Mutating a minibinder against archaeal Cas2

The target is the CRISPR-associated endoribonuclease Cas2 from Archaea.

Target sequence: MKVYKVNYAKIYVAKKREIFKYSEILFFFVYVVVAYDISDEKVRGKVRRLLRRYGLSYISRSVYGGRLSWNRSLFLSEKIARILGGRDSVAFIPVQNADFSRTLIVVKNKVSRNELQVIFAGEDF

Starting binder sequence: NEKLSAEELAEILIKMAEGFIDDPQLFEEFKEAIKDLLKNLKNGKYAEAFKSFMKVIRVLAEVGDDSDDADEAMDEIEDAIVSILQ

Backbone model:
């Protein structure tokens, strides 16, 4: 991991140095893993559609992930909170690109890498 | 001549939101939160700016879960934040 070409916060440095200085407020470039526990199928379907609308992709049952800025994750989380049932929950887990790229997908008799996050347009800014 | 003040950016965002936030109380909440956000960013008060930002996104989420205007407003708000911080 000596190459910094996929550090999305660095990509903004040349153009928007002040934004990088405040990244803890907004986390402009982050990957997110979203795991949900939702009882009602209609609500679960709405949540899946929202996650896909924001560019997140299926990882495993009840788990989505992909590139989404933290400010957009916060906004999406507020939208989801308004439609959940009282016992439902959804977790947004921010991860760095390097960690997300090392995701393992395990099924019976097979282990593979998660290939969802590769080259999204964000590598080229 | 080219860079807008925090106050001018707030007025632009408020005028934009007036076009799609119909609830008067919700609109007043948006106005207060956006003014606080941009002023706190200008003054380097980042913890307070984050609190104001959370209020802004809560108001926008309440407008509706399928509001294209609220989603678009997020783009304009991010642009205003960038403008203040550059």
């Amino acid at each position: 991991m000596k190459v910094y070409k996929v550090n999305y916060a660095k990509i903004y440095v040349a153009k928007k140095r002040e934004i990088f200085k405040y990244s803890e407020i907004l986390f402009f470039f982050v990957y997110v893993v979203v795991a949900y526990d939702i009882s009602d199928e209609k609500v679960r379907g709405k949540v899946r559609r929202l996650l896909r609308r924001y560019g997140l992709s299926y990882i495993s049952r009840s788990v989505y992930g992909g590139r989404l800025s933290w400010n957009r994750s916060l906004f999406l989380s507020e939208k989801i909170a308004r439609i959940l049932g009282g016992r439902d929950s959804v977790a947004f887990i921010p991860v760095q690109n390097a960690d997300f790229s090392r995701t393992l997908i395990v099924v019976k008799n097979k282990v593979s890498r998660n290939e969802l996050q590769v080259i999204f347009a964000g590598e080229d800014f | 001549n080219e860079k807008l003040s925090a106050e001018e950016l707030a007025e632009i965002l408020i005028k934009m939101a007036e076009g799609f936030i119909d609830d008067p109380q919700l609109f007043e909440e948006f106005k207060e939160a956006i003014k606080d956000l941009l002023k706190n960013l200008k003054n380097g008060k980042y913890a307070e700016a984050f609190k104001s930002f959370m209020k802004v996104i809560r108001v926008l989420a309440e407008v509706g879960d399928d509001s294209d205007d609220a989603d678009e407003a997020m783009d304009e708000i991010e642009d205003a934040i960038v403008s203040i911080l550059q």

However plausible they seem, all structures and binding effects described here are computed, not measured.

Engineered into the starting design, the D75T mutation is predicted to preserve binding. This helix 4 residue trades a salt bridge with the target's R72 for a hydrogen bond to it, suggesting that a neutral polar partner suffices. The starting sequence remains the working design.

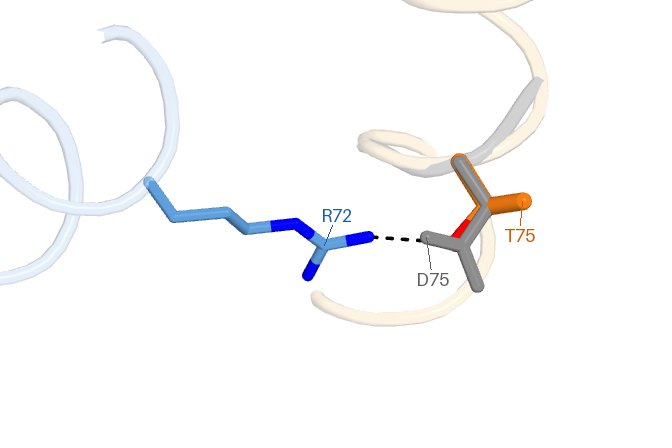
D75T beside target R72, with the old side chain gray, the new one orange and target residues blue. Throughout, dashed lines are the polar contacts of just the one model drawn; the discussion ignores those that don't recur across predictions.

Consider F53W, in helix 3, which tends to leave predicted binding alone. Phenylalanine rests against the target's L26 and N71, whereas tryptophan gives up L26 and adds a hydrogen bond to N71. The exchange appears even, and F53 stays.

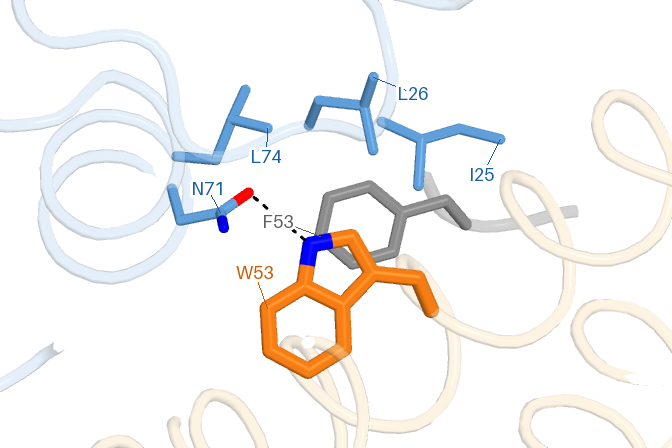
F53W with target I25, L26, N71 and L74.

When it comes to A70F, predicted binding gets much worse, and no reliable pose emerges. The alanine, in helix 4, only grazes the target's F75, so there may be too little room for a ring. The mutation is discarded.

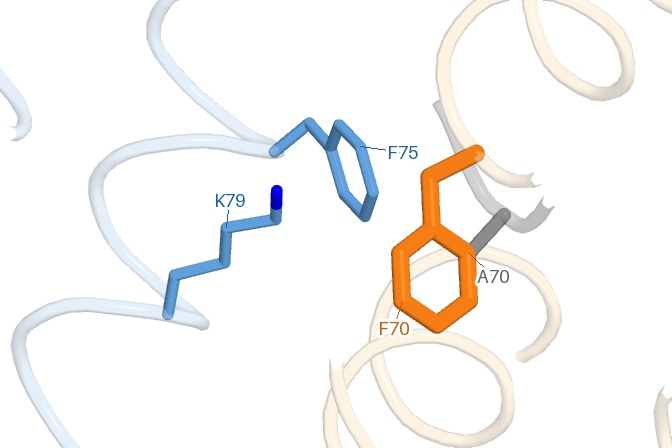
A70F overlaid on the earlier pose, near target F75 and K79.

Y46L may render the binder about as potent as the working design, by prediction. Either side chain at this helix 3 position lies against the target's Y22, so the ring and hydroxyl seem dispensable. With nothing gained, Y46 remains.

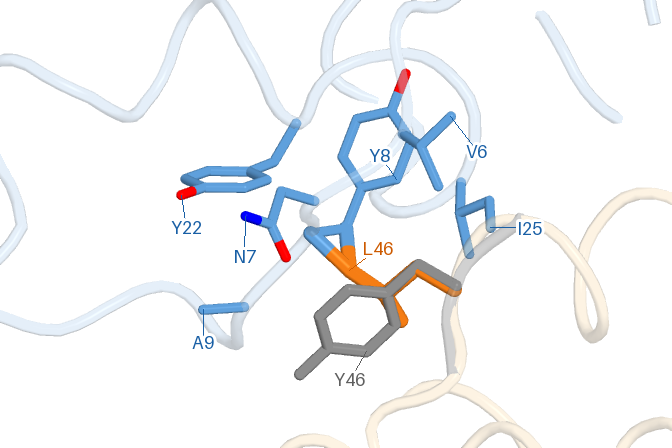
Y46L near target Y22 and I25.

Introduced together, A61H and V82S are predicted to loosen binding greatly, leaving the pose uncertain. A61, in helix 3, fits against the target's E78 and K79, where histidine may be too bulky. V82 makes no steady target contact, but serine could weaken helix 4. Neither can be blamed alone, and both are dropped.

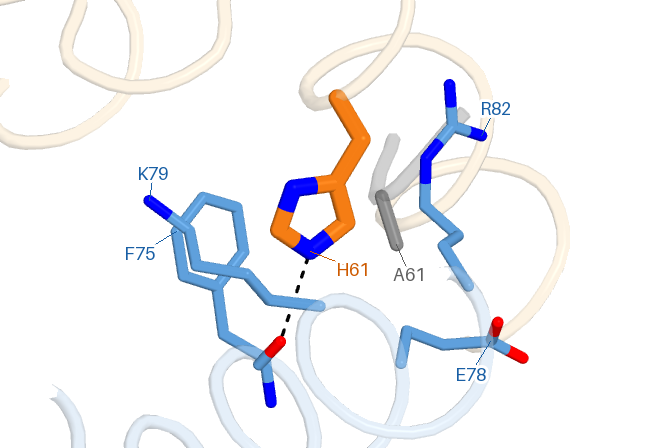
A61H among target F75, E78, K79 and R82.

Consider next M74F, which improves predicted binding. Methionine at this helix 4 position touches the target's R72 and F75, and phenylalanine keeps both while reaching N71. A broad, rigid ring probably covers this patch more fully than a flexible chain. F74 enters the working design.

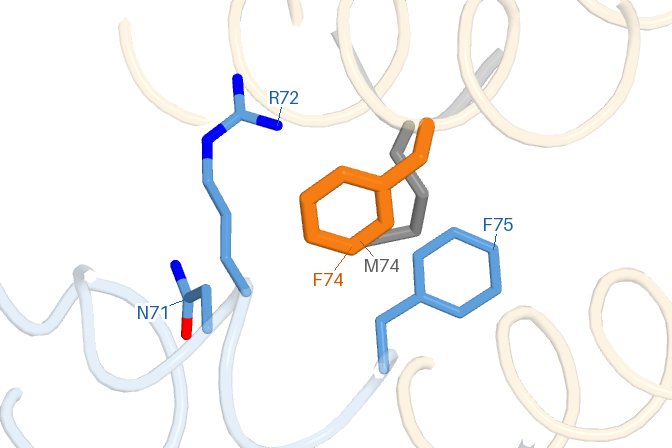
M74F against target N71, R72 and F75.

With L41E and D65Y, predicted binding falls sharply and no dependable pose is found. L41 has no steady target contact, but a charge there might destabilize helix 2. The loop residue D65 makes a backbone hydrogen bond to the target's K79, which tyrosine could disturb. Their effects cannot be separated, and neither is kept.

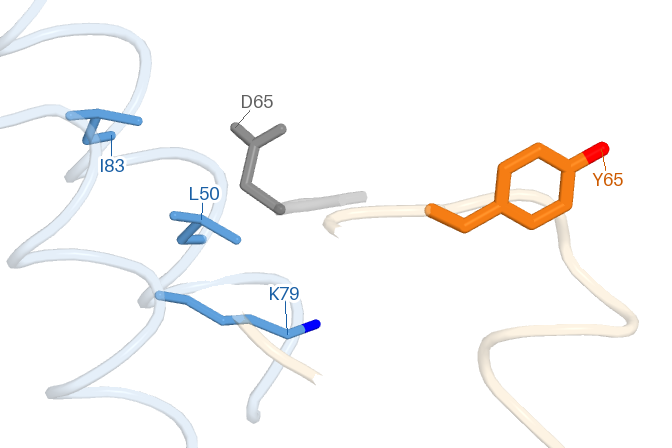
D65Y overlaid on the earlier pose, near target L50, K79 and I83.

F53R may render the binder far less potent, since the prediction no longer settles on a pose. A ring that lay against the target's N71 becomes a flexible, charged chain, plausibly a poor match for the greasy residues nearby. F53 is retained.

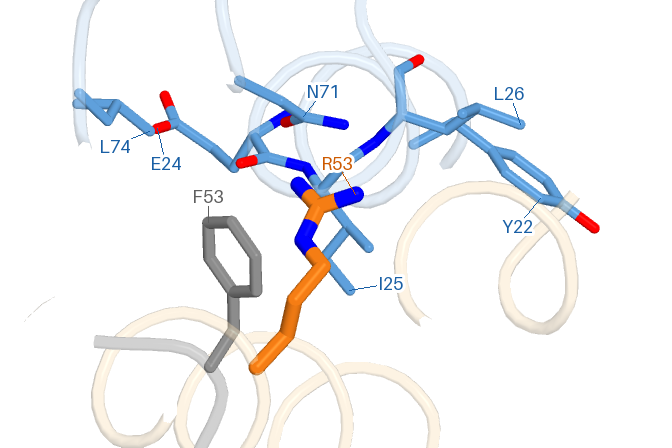
F53R overlaid on the earlier pose, near target I25, L26, N71 and L74.

Engineered into the working design, A70V is predicted to loosen binding severely, again without a trustworthy pose. Valine is much smaller than phenylalanine yet is also set aside, suggesting that the space beside the target's F75 admits little beyond alanine's methyl group.

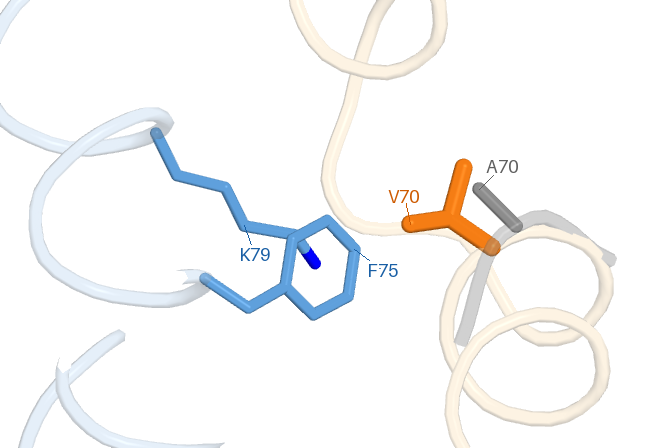
A70V overlaid on the earlier pose, near target F75 and K79.

Consider D68E, in helix 4, which leaves computed binding much as it was. Aspartate forms a salt bridge with the target's R53, while the longer glutamate finds no steady partner. That bridge thus appears inessential, although D68 stays.

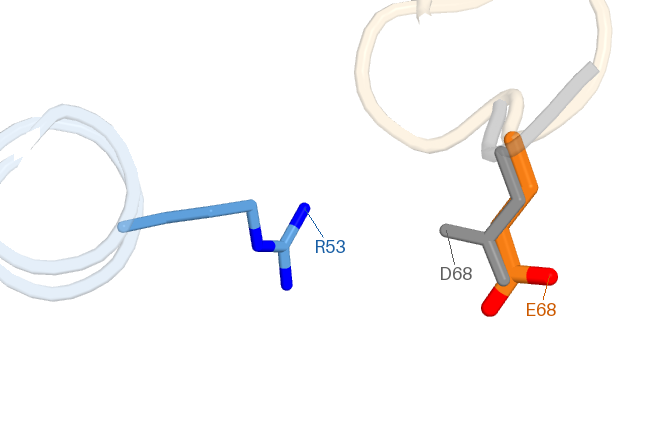
D68E near target R53.

When it comes to E62D and D65P, predicted binding gets better. At position 62, in helix 3, the shorter acid turns simple contact with the target's R82 into a salt bridge. Proline preserves the backbone hydrogen bond to the target's K79, nestles against K79 and I83, and may stiffen the loop. The binder's R58 and A61 also gain contact with R82. Credit belongs to the pair, and both are carried forward.

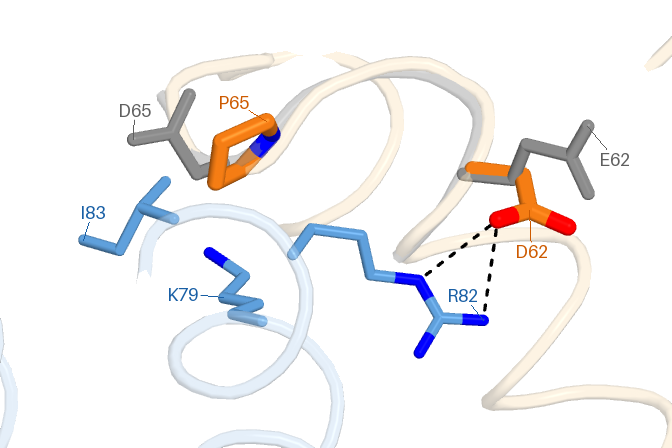
D65P and E62D with target K79, R82 and I83.

A61V may render the binder much less potent, according to the prediction. Valine adds the target's F75 to alanine's contacts with E78, K79 and R82, but the pose shifts and the binder's P65 loses I83. Extra bulk probably pries the surfaces apart, which would also fit the earlier histidine variant. A61 remains.

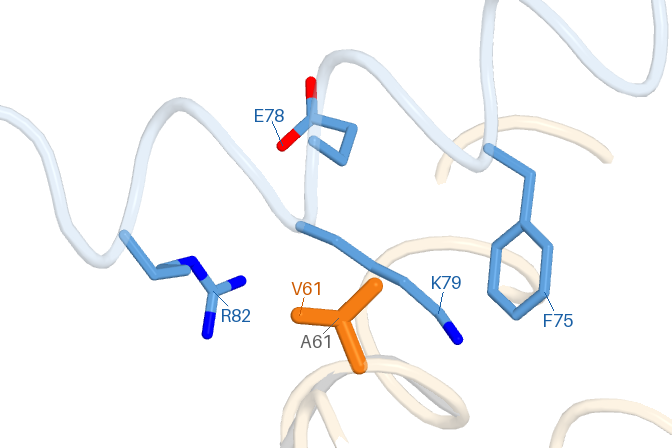
A61V among target F75, E78, K79 and R82.

The F53L mutation is predicted to loosen binding markedly. In the working design phenylalanine touches the target's I25 and N71, but leucine reaches only N71, and the binder shifts, losing the backbone hydrogen bond between its R58 and the target's R82. Taken with the tryptophan and arginine variants, this suggests a need for an aromatic ring, and F53 stays.

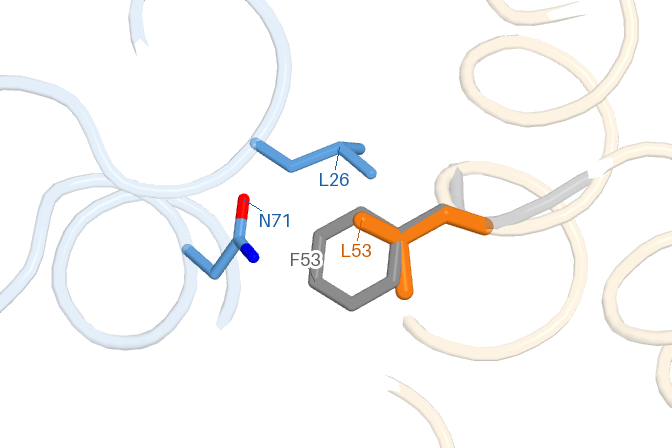
F53L beside target L26 and N71.

Consider F74E, which greatly worsens predicted binding and yields no credible pose. Although an acid might pair with the target's R72, it removes the ring spanning N71, R72 and F75, and burying a charge there is probably costly. It is not adopted.

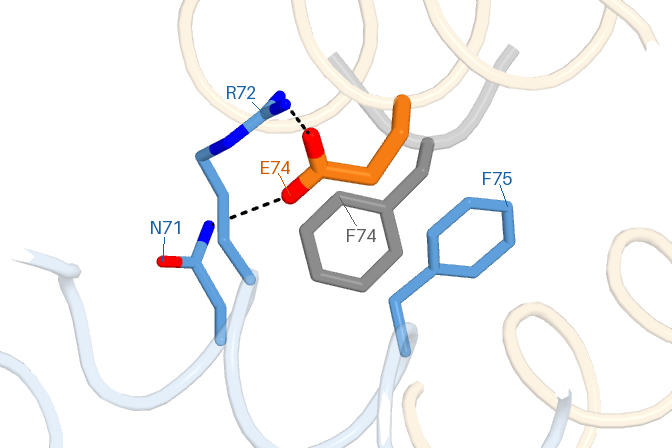
F74E with target N71, R72 and F75.

With F74L, too, modelled binding gets much worse. Leucine holds on to the target's R72 and F75 but loses N71, and the binder's P65 no longer rests on K79. New salt bridges from the binder's D66 to the target's R49 and R53 do not compensate. Hydrophobicity alone seems insufficient, so F74 is kept.

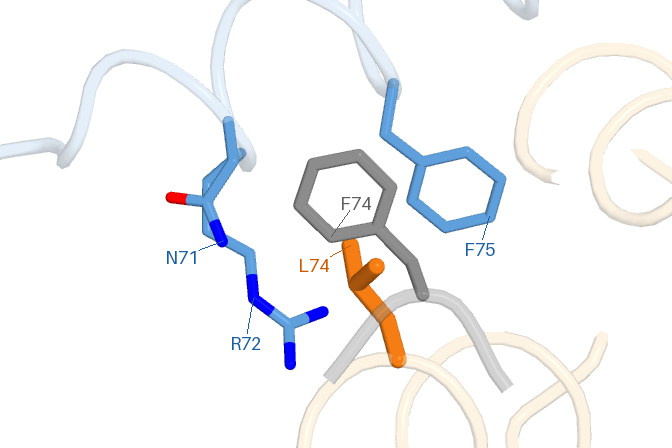
F74L with target N71, R72 and F75.

F74M with I84Y may render the binder less potent, as computed. Methionine touches the same target residues as the ring, though the binder's P65 again slips off K79. Position 84, in helix 4, has no steady target contact either way. The loss agrees with the earlier preference for phenylalanine, but tyrosine may contribute, and both mutations are dropped.

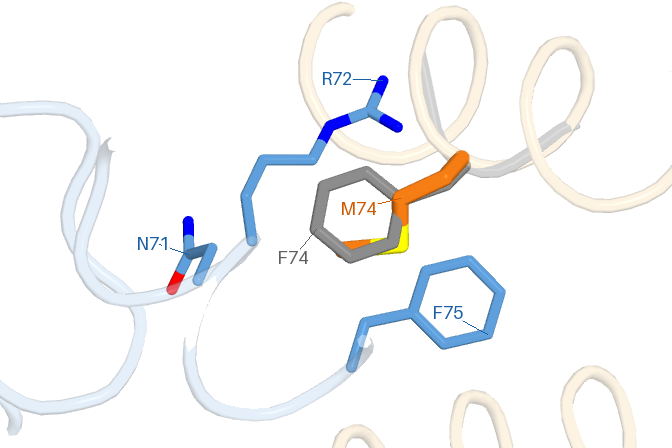
F74M against target N71, R72 and F75.

Engineered into the end of helix 4, L85I is predicted to preserve binding. Leucine leans on the target's L26, whereas isoleucine merely brushes S23. This peripheral contact seems to matter little, and the working design is unchanged.

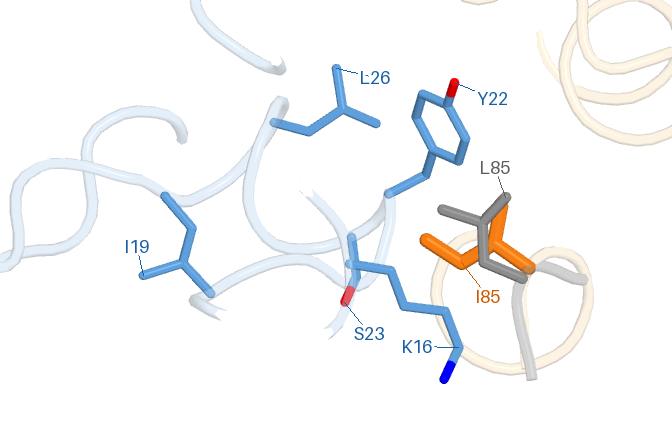
L85I near target Y22, S23 and L26.

Consider D66F, in the loop between helices 3 and 4, which improves predicted binding. Aspartate scarcely reaches the target's L50 and R53, while phenylalanine settles against K46, R49 and L50. Leucine and the aliphatic stems of the basic residues probably offer the ring a greasy shelf, outweighing the lost hydrogen bond between the binder's D71 and the target's Y54. The mutation is kept.

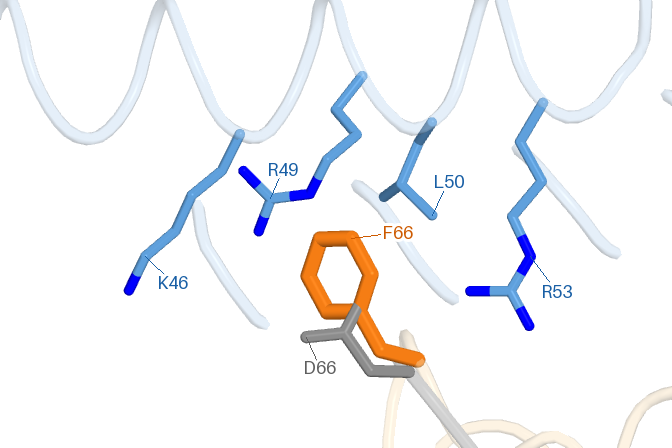
D66F with target K46, R49, L50 and R53.

The best design therefore carries E62D, D65P, D66F and M74F. Its modelled interface is confident, and it is predicted to bind far better than the starting design.

Final binder sequence: NEKLSAEELAEILIKMAEGFIDDPQLFEEFKEAIKDLLKNLKNGKYAEAFKSFMKVIRVLADVGPFSDDADEAFDEIEDAIVSILQ

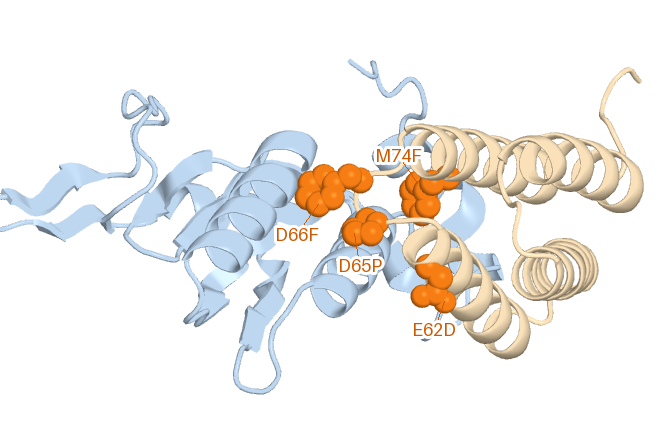
The final complex, with the target pale blue, the binder pale orange and mutated side chains as orange spheres.

Against this target, the predictions favor aromatic rings at three binder positions: 53, beside the target's L26 and N71; 74, across N71, R72 and F75; and 66, on K46, R49 and L50. Phenylalanine suits each, and tryptophan is tolerated at 53. They also favor D62 and P65 as a pair, engaging the target's R82, K79 and I83. The binder's F50, I57 and L60 supply further hydrophobic contact around the target's L74 and F75, and its D71 and E78 pair with basic residues, although these positions go untested.

The predictions disfavor leucine or the charged residues tried at binder positions 53 and 74, and enlarging the alanines at 61 and 70, where a close fit appears to matter more than added contact. Positions 46, 68, 75 and 85 each accept the modest substitution tried, with no predicted gain.